Designing an antibody Fv against a GlnB-like protein

The target is nitrogen fixation nifHD region GlnB-like protein 2 from Methanobacterium ivanovii.

Target sequence: MKEIIAIIRPNKINRTKEVLDALGFSSMTANAVFGRGRQKAIVGEVTFAIQNKDLREEEGSMRYIPKRMISLVVPDEDASLVVESIMKVNKTGQIGDGKIFVCPIEDAVRVRTKESGEDAIL

Starting Fv, with VH and VL each numbered sequentially: VH: QVQLQQWGAGLLKPSETLSLTCAVYGGSFSGYFWSWIRQPPGKGLEWIGEINHGGSTNYNPSLKSRVTMSVDTSKNQFSLKVSSVTAADTAVYFCARSPRKHALYFVWGKGTTVTVSS VL: QSVLTQPPSASGTPGQRVSISCSGSSSNIGKSPVWWYQQLPGTAPKLLIFINDLRPSGVPDRFSGSKSGTSASLAISGLRSEDEADYYCAAFDKSLDEDVFGTGTKVTVL

Computed backbone of the complex, before any changes:
Amino acid sequence: MKEIIAIIRPNKINRTKEVLDALGFSSMTANAVFGRGRQKAIVGEVTFAIQNKDLREEEGSMRYIPKRMISLVVPDEDASLVVESIMKVNKTGQIGDGKIFVCPIEDAVRVRTKESGEDAIL
Amino acid sequence: QVQLQQWGAGLLKPSETLSLTCAVYGGSFSGYFWSWIRQPPGKGLEWIGEINHGGSTNYNPSLKSRVTMSVDTSKNQFSLKVSSVTAADTAVYFCARSPRKHALYFVWGKGTTVTVSS
Amino acid sequence: QSVLTQPPSASGTPGQRVSISCSGSSSNIGKSPVWWYQQLPGTAPKLLIFINDLRPSGVPDRFSGSKSGTSASLAISGLRSEDEADYYCAAFDKSLDEDVFGTGTKVTVL
């Protein structure tokens, strides 16, 4: 089993969830997070008077930028399909497309039934 | 990687029972939906039905009275039976795997030609 | 009866763009994702487009899909002789509780 952790743009979260749900992976956790990376924060897109008069883009600084984190556990044989699907939805070719971590999961146990392994994540 | 191998009798007479089996290699059997789809000569694809590993089925209403699907989880196999065949049942029969019951078939068997002749 | 309707044929010369329509209803394409399958002569169908517009690994980017309302479209740009095949749309119909296939379109490369 693999845990797939995707840190992606907030405006891509709904399409990503839709794609994962259509693939049969509707059991996921999603959180709002802030990511620090090479993407620069730009204030001008959201500010009316501030952008034109009182704000400047700060060059060379790294800032925390809003992101969404999705986590799901899948069988090993599905991990590459899930990763590829998340990539296809989120890829723009620009800095800030995000990252996907693929983490091995030793075991899973369903609390209600004591099912373990892949049966627990179905 | 994941492969579906299918087999069964390819030549039948009217009123006989068609019986086909599909086996799963290199992949998981649990957590998927298993389908049979047929294609009469020179015609389009027709969904016959689906079954999950627990034996729950959903059949095409036009075929439901003659169709039975089953699973053998110990062998990673699923089967199709079509009773009382006629010439209209002549087709290539495909097995396929889907992660959900939503017509999404990433993996297909190679097909089994079934001919019903008098 | 076919629930998803496609033109029976489409044709083009090498390098041209060919589009294939798929007409459905609110109970299938209107509420469910659309898949596209390519079937080369004498072979099993192969998934070409999933979830309206996504390509599996190994499918060239000259294949593209789209969906609008109760209709979907497959486009083949830069048409090649190996694209001569039958093409089927598919979707789940929520009213029928069934998988439904389109009528199929034979693409001929002239």
């Amino acid at each position: 089993m693999k845990e797939i952790i995707a840190i992606i743009r907030p405006n891509k979260i709904n399409r990503t969830k839709e794609v994962l749900d259509a693939l049969g992976f509707s059991s996921m956790t999603a959180n709002a997070v802030f990511g620090r990376g090479r993407q620069k924060a730009i204030v001008g897109e959201v500010t009316f008077a501030i952008q034109n008069k009182d704000l400047r883009e700060e060059e060379g600084s790294m800032r925390y930028i809003p992101k969404r984190m999705i986590s799901l556990v899948v069988p090993d044989e599905d991990a590459s399909l899930v990763v590829e699907s998340i990539m296809k939805v989120n890829k723009t070719g620009q800095i800030g497309d995000g990252k996907i971590f693929v983490c091995p999961i030793e075991d899973a146990v369903r609390v209600r039934t004591k099912e373990s392994g892949e049966d627990a994540i179905l | 990687q994941v492969q579906l191998q299918q087999w069964g009798a390819g030549l039948l007479k009217p009123s006989e029972t068609l019986s086909l089996t599909c086996a799963v290699y290199g992949g998981s059997f649990s957590g998927y939906f298993w389908s049979w789809i047929r294609q009469p000569p020179g015609k389009g694809l027709e969904w016959i039905g689906e079954i999950n590993h627990g034996g729950s089925t959903n059949y095409n209403p036009s075929l439901k009275s003659r169709v039975t699907m089953s699973v053998d989880t110990s062998k990673n196999q699923f089967s199709l039976k079509v009773s009382s065949v006629t010439a209209a049942d002549t087709a290539v029969y495909f097995c396929a795997r889907s992660p959900r019951k939503h017509a999404l078939y990433f993996v297909w068997g190679k097909g089994t030609t079934v001919t019903v002749s008098s | 009866q076919s629930v998803l309707t496609q033109p029976p044929s489409a044709s083009g010369t090498p390098g041209q763009r060919v589009s294939i329509s798929c007409s459905g209803s609110s109970s299938n394409i209107g509420k469910s994702p659309v898949w596209w399958y390519q079937q080369l002569p004498g072979t099993a169908p192969k998934l070409l487009i999933f979830i309206n517009d996504l390509r599996p690994s190994g499918v060239p980017d000259r294949f593209s899909g789209s969906k609008s309302g109760t209709s979907a479209s497959l486009a083949i740009s830069g048409l090649r002789s190996e694209d001569e095949a039958d093409y089927y749309c598919a979707a789940f119909d929520k009213s029928l509780d069934e998988d439904v296939f389109g009528t199929g379109t034979k693409v001929t490369v002239l």

All structures and binding outcomes here are computed predictions, not measurements.

Q: VH S30, in CDR-H1, grazes target D119 and L122. How would you describe the predicted impact of VH S30I on binding?

A: Negligible, most likely. The variant cannot be placed reliably on the target, so the isoleucine's contacts are unknown. The starting design remains the parent sequence, the best so far and the basis for the next trial.

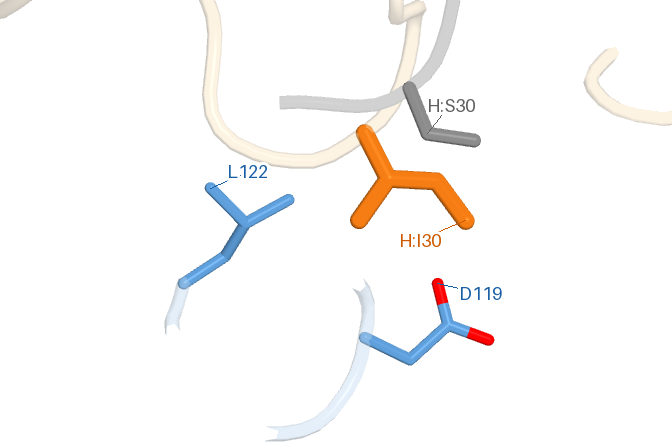
VH S30I near target D119 and L122, with the old side chain gray, the new one orange and target residues blue. Here and below, any dashes link polar atoms that lie close in one sampled model; the text follows the consensus of the predictions, so the two can differ.

Q: In CDR-L2, VL I51 rests against target V19, A22 and L23, VL N52 brushes target R15, and the VL R55 backbone hydrogen-bonds to target K88. Could you tell me whether VL I51Q, N52E and R55S together improve predicted affinity?

A: No, predicted affinity drops slightly, and the parent sequence stays. The binding geometry is uncertain. Polar glutamine may suit the hydrophobic patch less well, but its effect is not isolated.

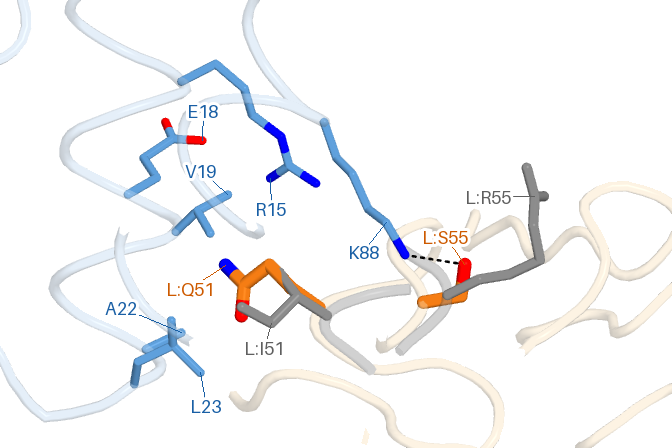
VL I51Q and R55S with target R15, V19, A22, L23 and K88.

Q: VH R100 lies against target G24, framework residue VL F50 meets target L23, and VL D53 forms a salt bridge with target R15. Does combining VH R100Q with VL F50V and D53Y weaken or strengthen the modelled association?

A: It weakens it in the model, and the variant is set aside. No dependable structure emerges, though tyrosine cannot keep the salt bridge and valine offers less packing surface than phenylalanine.

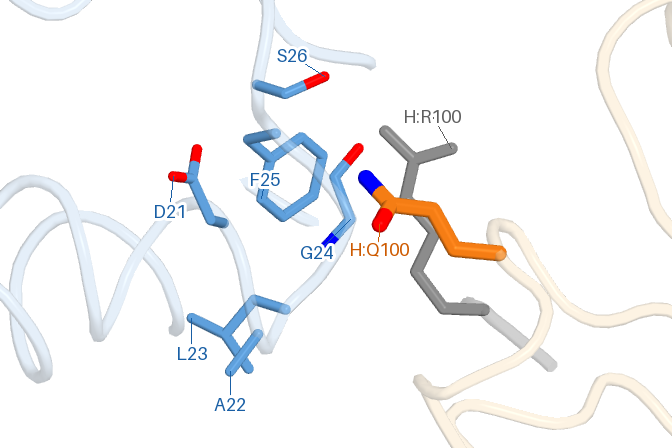
VH R100Q beside target L23, G24 and F25.

Q: VH G27 skims target E77, to which the VH S28 backbone hydrogen-bonds. If VH G27H and S28N were made, would binding suffer?

A: No, it is expected to hold steady. The new contacts are too uncertain to explain why, and the parent sequence is unchanged.

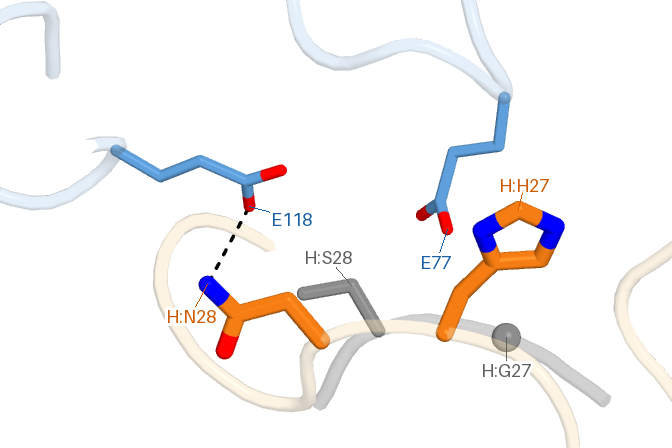
VH G27H and S28N with target E77 and E118.

Q: In CDR-H3, VH P99 only just reaches target L23, while VH R100 lies against target G24. What is the predicted impact of VH P99L with R100A on binding?

A: Positive, most likely, and both substitutions enter the parent sequence. VH L99 packs against target L23, VH A100 lightly touches target L23 and G24, and VH Y32 gains packing against target D78. Leucine plausibly covers the hydrophobic surface better, although removing the bulky arginine could also contribute.

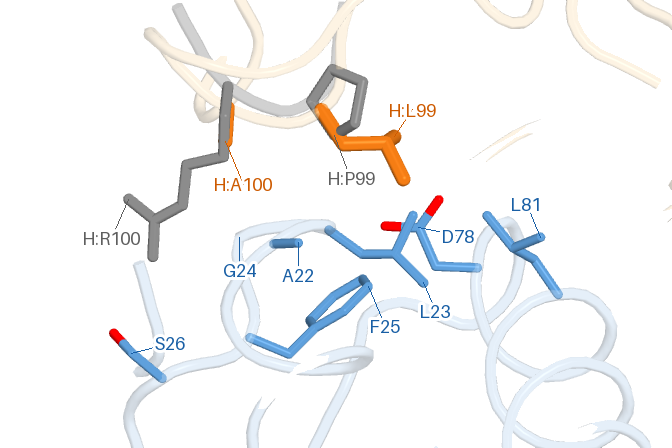
VH P99L and R100A with target L23, G24, D78 and L81.

Q: VH Y32 leans on target E77 and D78 and hydrogen-bonds to the latter. Could you tell me whether VH Y32P improves predicted affinity?

A: No, predicted affinity drops, so tyrosine stays. Proline makes no lasting contact. Despite some new contacts elsewhere, target E77 loses its hydrogen bond to VH S28 and its salt bridge to VH R97, and VH L99 shifts from target L23 to D78. The tyrosine seems to help position both loops.

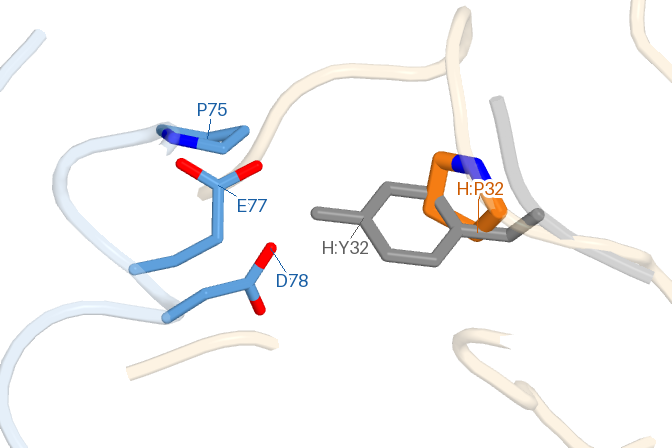
VH Y32P with target P75, E77 and D78.

Q: VH G31 grazes target L122, and VH F106 covers target L23 and L81. Does VH G31Y with F106M weaken or strengthen the association?

A: It is predicted to weaken it, and neither substitution is kept. VH Y31 reaches target F25, P75, I121 and L122, but VH M106 retains only target L81. Other contacts form, while the hydrogen bonds from VH S28 to target E77 and VL S57 to target E84 disappear. The losses apparently outweigh the added packing.

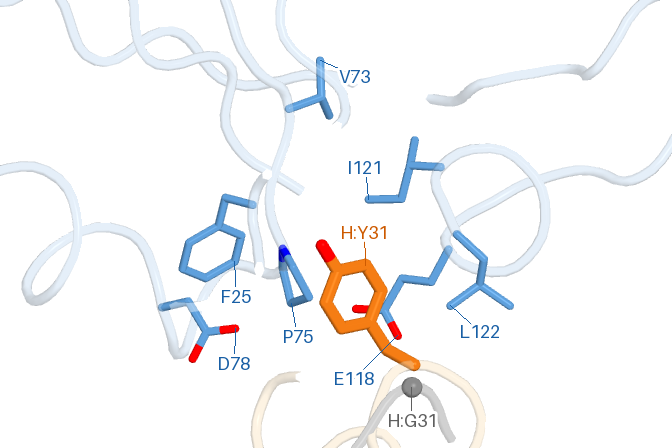
VH G31Y with target F25, P75, I121 and L122.

Q: VH G31 sits at the edge of target L122, and VL I51 contacts target V19, A22 and L23. If VH G31Y and VL I51V were made, would binding suffer?

A: No, computed binding holds steady, and the parent sequence stands. The tyrosine packs against target P75, I121 and L122. The valine gains a backbone hydrogen bond to target R15 but leaves target L23, and VH S28 again loses its bond to target E77. Gains and losses may cancel.

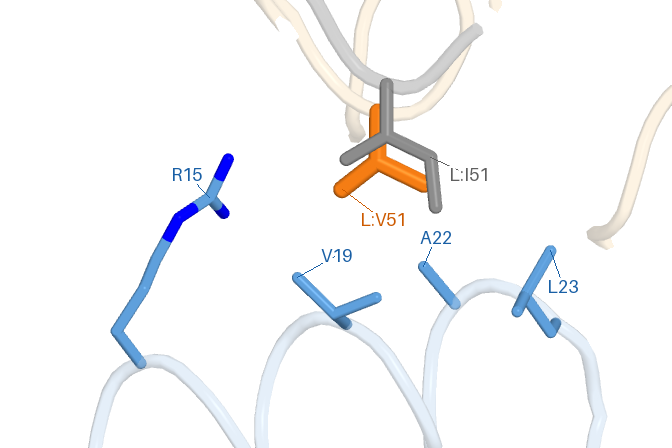
VL I51V with target R15, V19, A22 and L23.

Q: VL I51 sits on the helical patch of target V19, A22 and L23. How would you describe the predicted impact of VL I51E on binding?

A: Negative, most likely, so it is not adopted. Glutamate forms a salt bridge and a backbone hydrogen bond with target R15, but loses target L23 and approaches target E18. Like-charge repulsion and the cost of burying a carboxylate probably exceed the benefit.

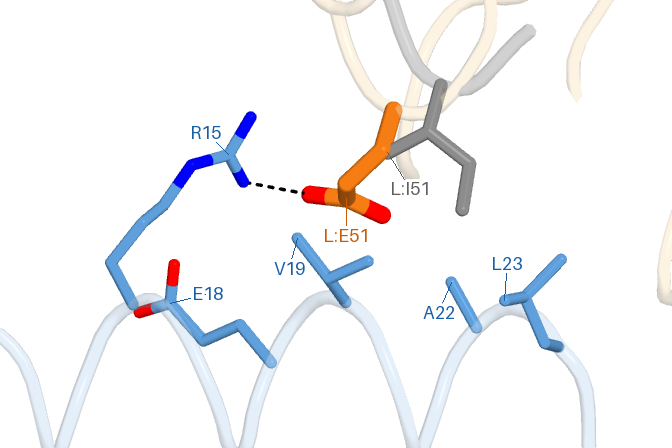
VL I51E with target R15, E18, V19, A22 and L23.

Q: VH Y32 packs against target E77 and D78, hydrogen-bonding to the latter, and VH A100 brushes target L23 and G24. Can you say whether VH Y32K with A100V improves affinity?

A: No, modelled affinity drops, and the pair is discarded. Lysine forms salt bridges with both acids, while valine makes only glancing contacts. As with VH Y32P, VH S28 and R97 lose their bonds to target E77, and VH L99 leaves target L23. This suggests that complementary charge cannot replace the ring.

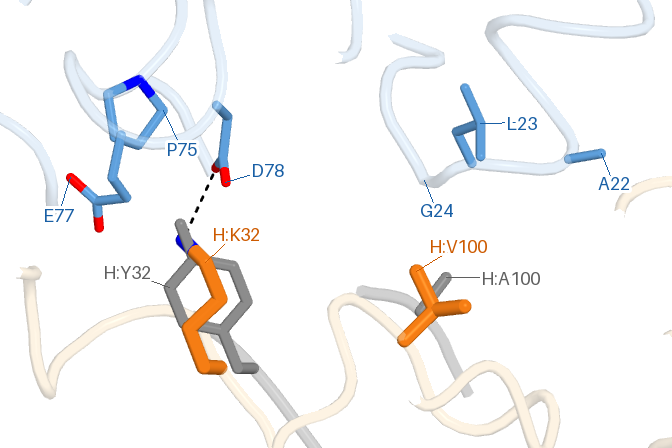
VH Y32K and A100V with target L23, G24, E77 and D78.

Q: VH A103 skims target A22, VH F106 covers target L23 and L81, and VL I51 meets target V19, A22 and L23. Does combining VH A103V and F106M with VL I51V weaken or strengthen the association?

A: It weakens the predicted association, leaving the parent sequence in place. VH V103 finds no stable contact, VH M106 keeps only target L81, and VL V51 only target A22. VH L99 also leaves target L23. Uncovering that leucine may be the cost, though no single substitution can be blamed.

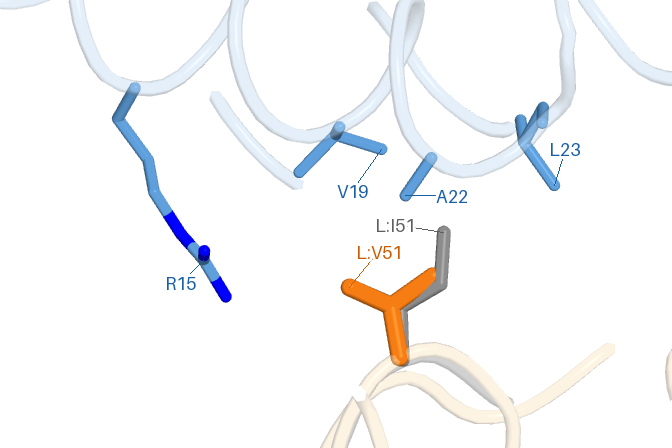
VL I51V beside target R15, V19, A22 and L23.

Q: VH S30 lightly touches target D119 and L122, as VL P33 does target A22. If VH S30I and VL P33A were made, would binding suffer?

A: No, it is predicted to hold steady, and neither is carried forward. Both positions remain peripheral, which may explain the indifference. Elsewhere, VL F50 gains target L81, while VH L99 loses target L23 and VL S57 its bond to target E84.

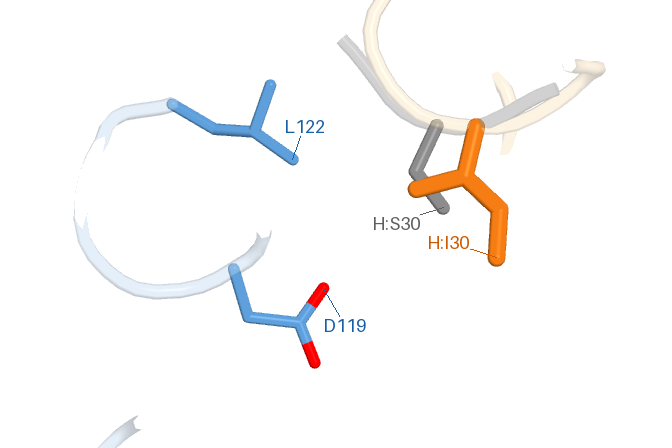
VH S30I with target D119 and L122.

Q: VH A103 grazes target A22, while VL N52 and D97 have no consistent target contact. What is the predicted impact on binding of VH A103V with VL N52D and D97N?

A: Positive, most likely, and all three join the parent sequence. VH V103 packs against target L23, VL D52 just reaches target R15, and VL N97 still makes no steady contact. Added hydrophobic cover and weak charge attraction are both plausible causes. The valine's lack of contact in the earlier combination suggests that its fit depends on its neighbours.

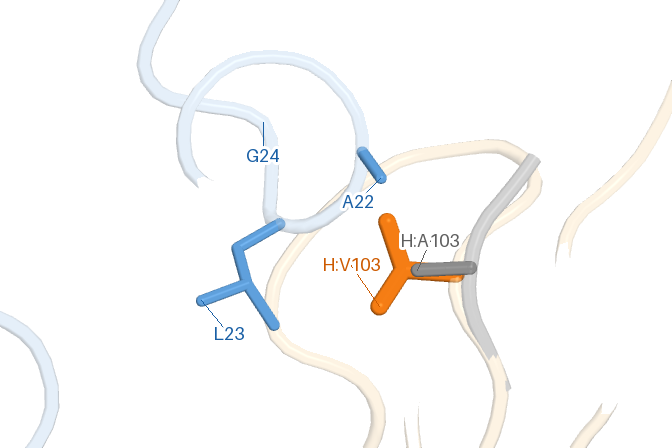
VH A103V with target A22, L23 and G24.

Q: VH R97 forms a salt bridge with target E77, and VL P56 brushes target K88. Could you tell me whether VH R97N with VL P56W improves affinity?

A: No, predicted affinity drops sharply, and the parent sequence is retained. The complex cannot be modelled with confidence. Asparagine cannot supply the salt bridge, and replacing proline with bulky tryptophan may distort CDR-L2. Either or both could be responsible.

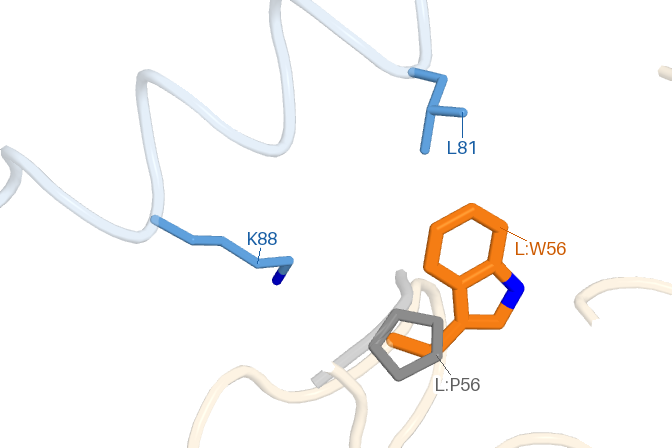
VL P56W with target L81 and K88.

Q: VH F106 rests on target L23 and L81. Does VH F106Y weaken or strengthen the association?

A: It does neither in the prediction, so phenylalanine stays. The tyrosine has no persistent contact, but VH Y105 now meets target L23 and VL F50 reaches target S85. These aromatic residues may compensate.

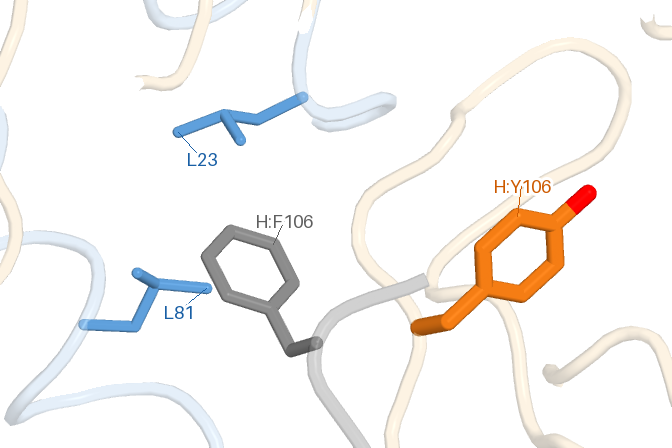
VH F106Y with target L23 and L81.

Q: VL I51 packs against target V19, A22 and L23, and in the current parent sequence its backbone hydrogen-bonds to target R15. If VL I51V alone were made, would binding suffer?

A: No, predicted binding would actually improve, and the substitution is kept. Valine preserves all those contacts, while VH V103 and VL P33 gain target A22 and VH Y105 gains target L23. The smaller side chain may let nearby loops settle closer. In its earlier trials, accompanying substitutions or the different parent sequence may have masked or prevented this benefit.

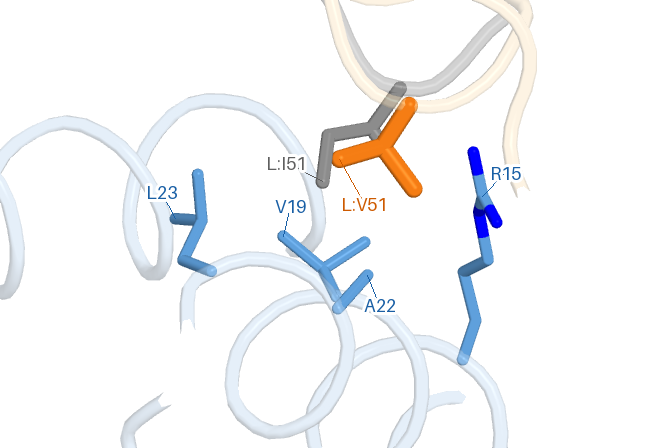
VL I51V against target R15, V19, A22 and L23.

The best design carries VH P99L, R100A and A103V with VL I51V, N52D and D97N. It is predicted to bind far better than the starting Fv, with moderate confidence in the modelled interface.

Final sequence: VH: QVQLQQWGAGLLKPSETLSLTCAVYGGSFSGYFWSWIRQPPGKGLEWIGEINHGGSTNYNPSLKSRVTMSVDTSKNQFSLKVSSVTAADTAVYFCARSLAKHVLYFVWGKGTTVTVSS VL: QSVLTQPPSASGTPGQRVSISCSGSSSNIGKSPVWWYQQLPGTAPKLLIFVDDLRPSGVPDRFSGSKSGTSASLAISGLRSEDEADYYCAAFDKSLNEDVFGTGTKVTVL

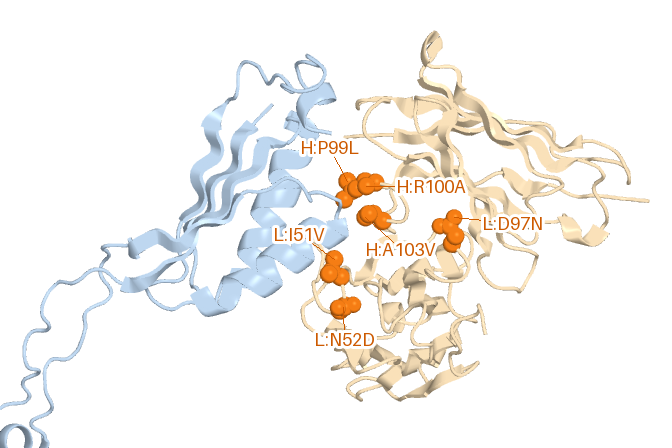
The final complex, with the target pale blue, the binder pale orange and side chains that differ from the start as orange spheres.

The predictions favor hydrophobic cover over the target's helical V19, A22, L23 and L81. Target L23 is central, surrounded by aliphatic VH L99, VH V103 and VL V51 and aromatic VH Y105, VL W35 and VL F50. VL L54 extends the packing to target V19, K88 and V89.

Around that patch, they favor matched polar partners: tyrosine at VH 32 for target E77 and D78, arginine at VH 97 for target E77, and aspartate at VL 53 for target R15. VH S28, the VL R55 backbone and VL S57 add hydrogen bonds to target E77, K88 and E84, respectively.

They disfavor glutamate at VL 51 and losing the ring at VH 32. Methionine at VH 106 and removal of either salt bridge also look unfavorable, though these appear only in combinations. New packing or a new salt bridge is not enough to improve predicted binding when established contacts are lost in exchange.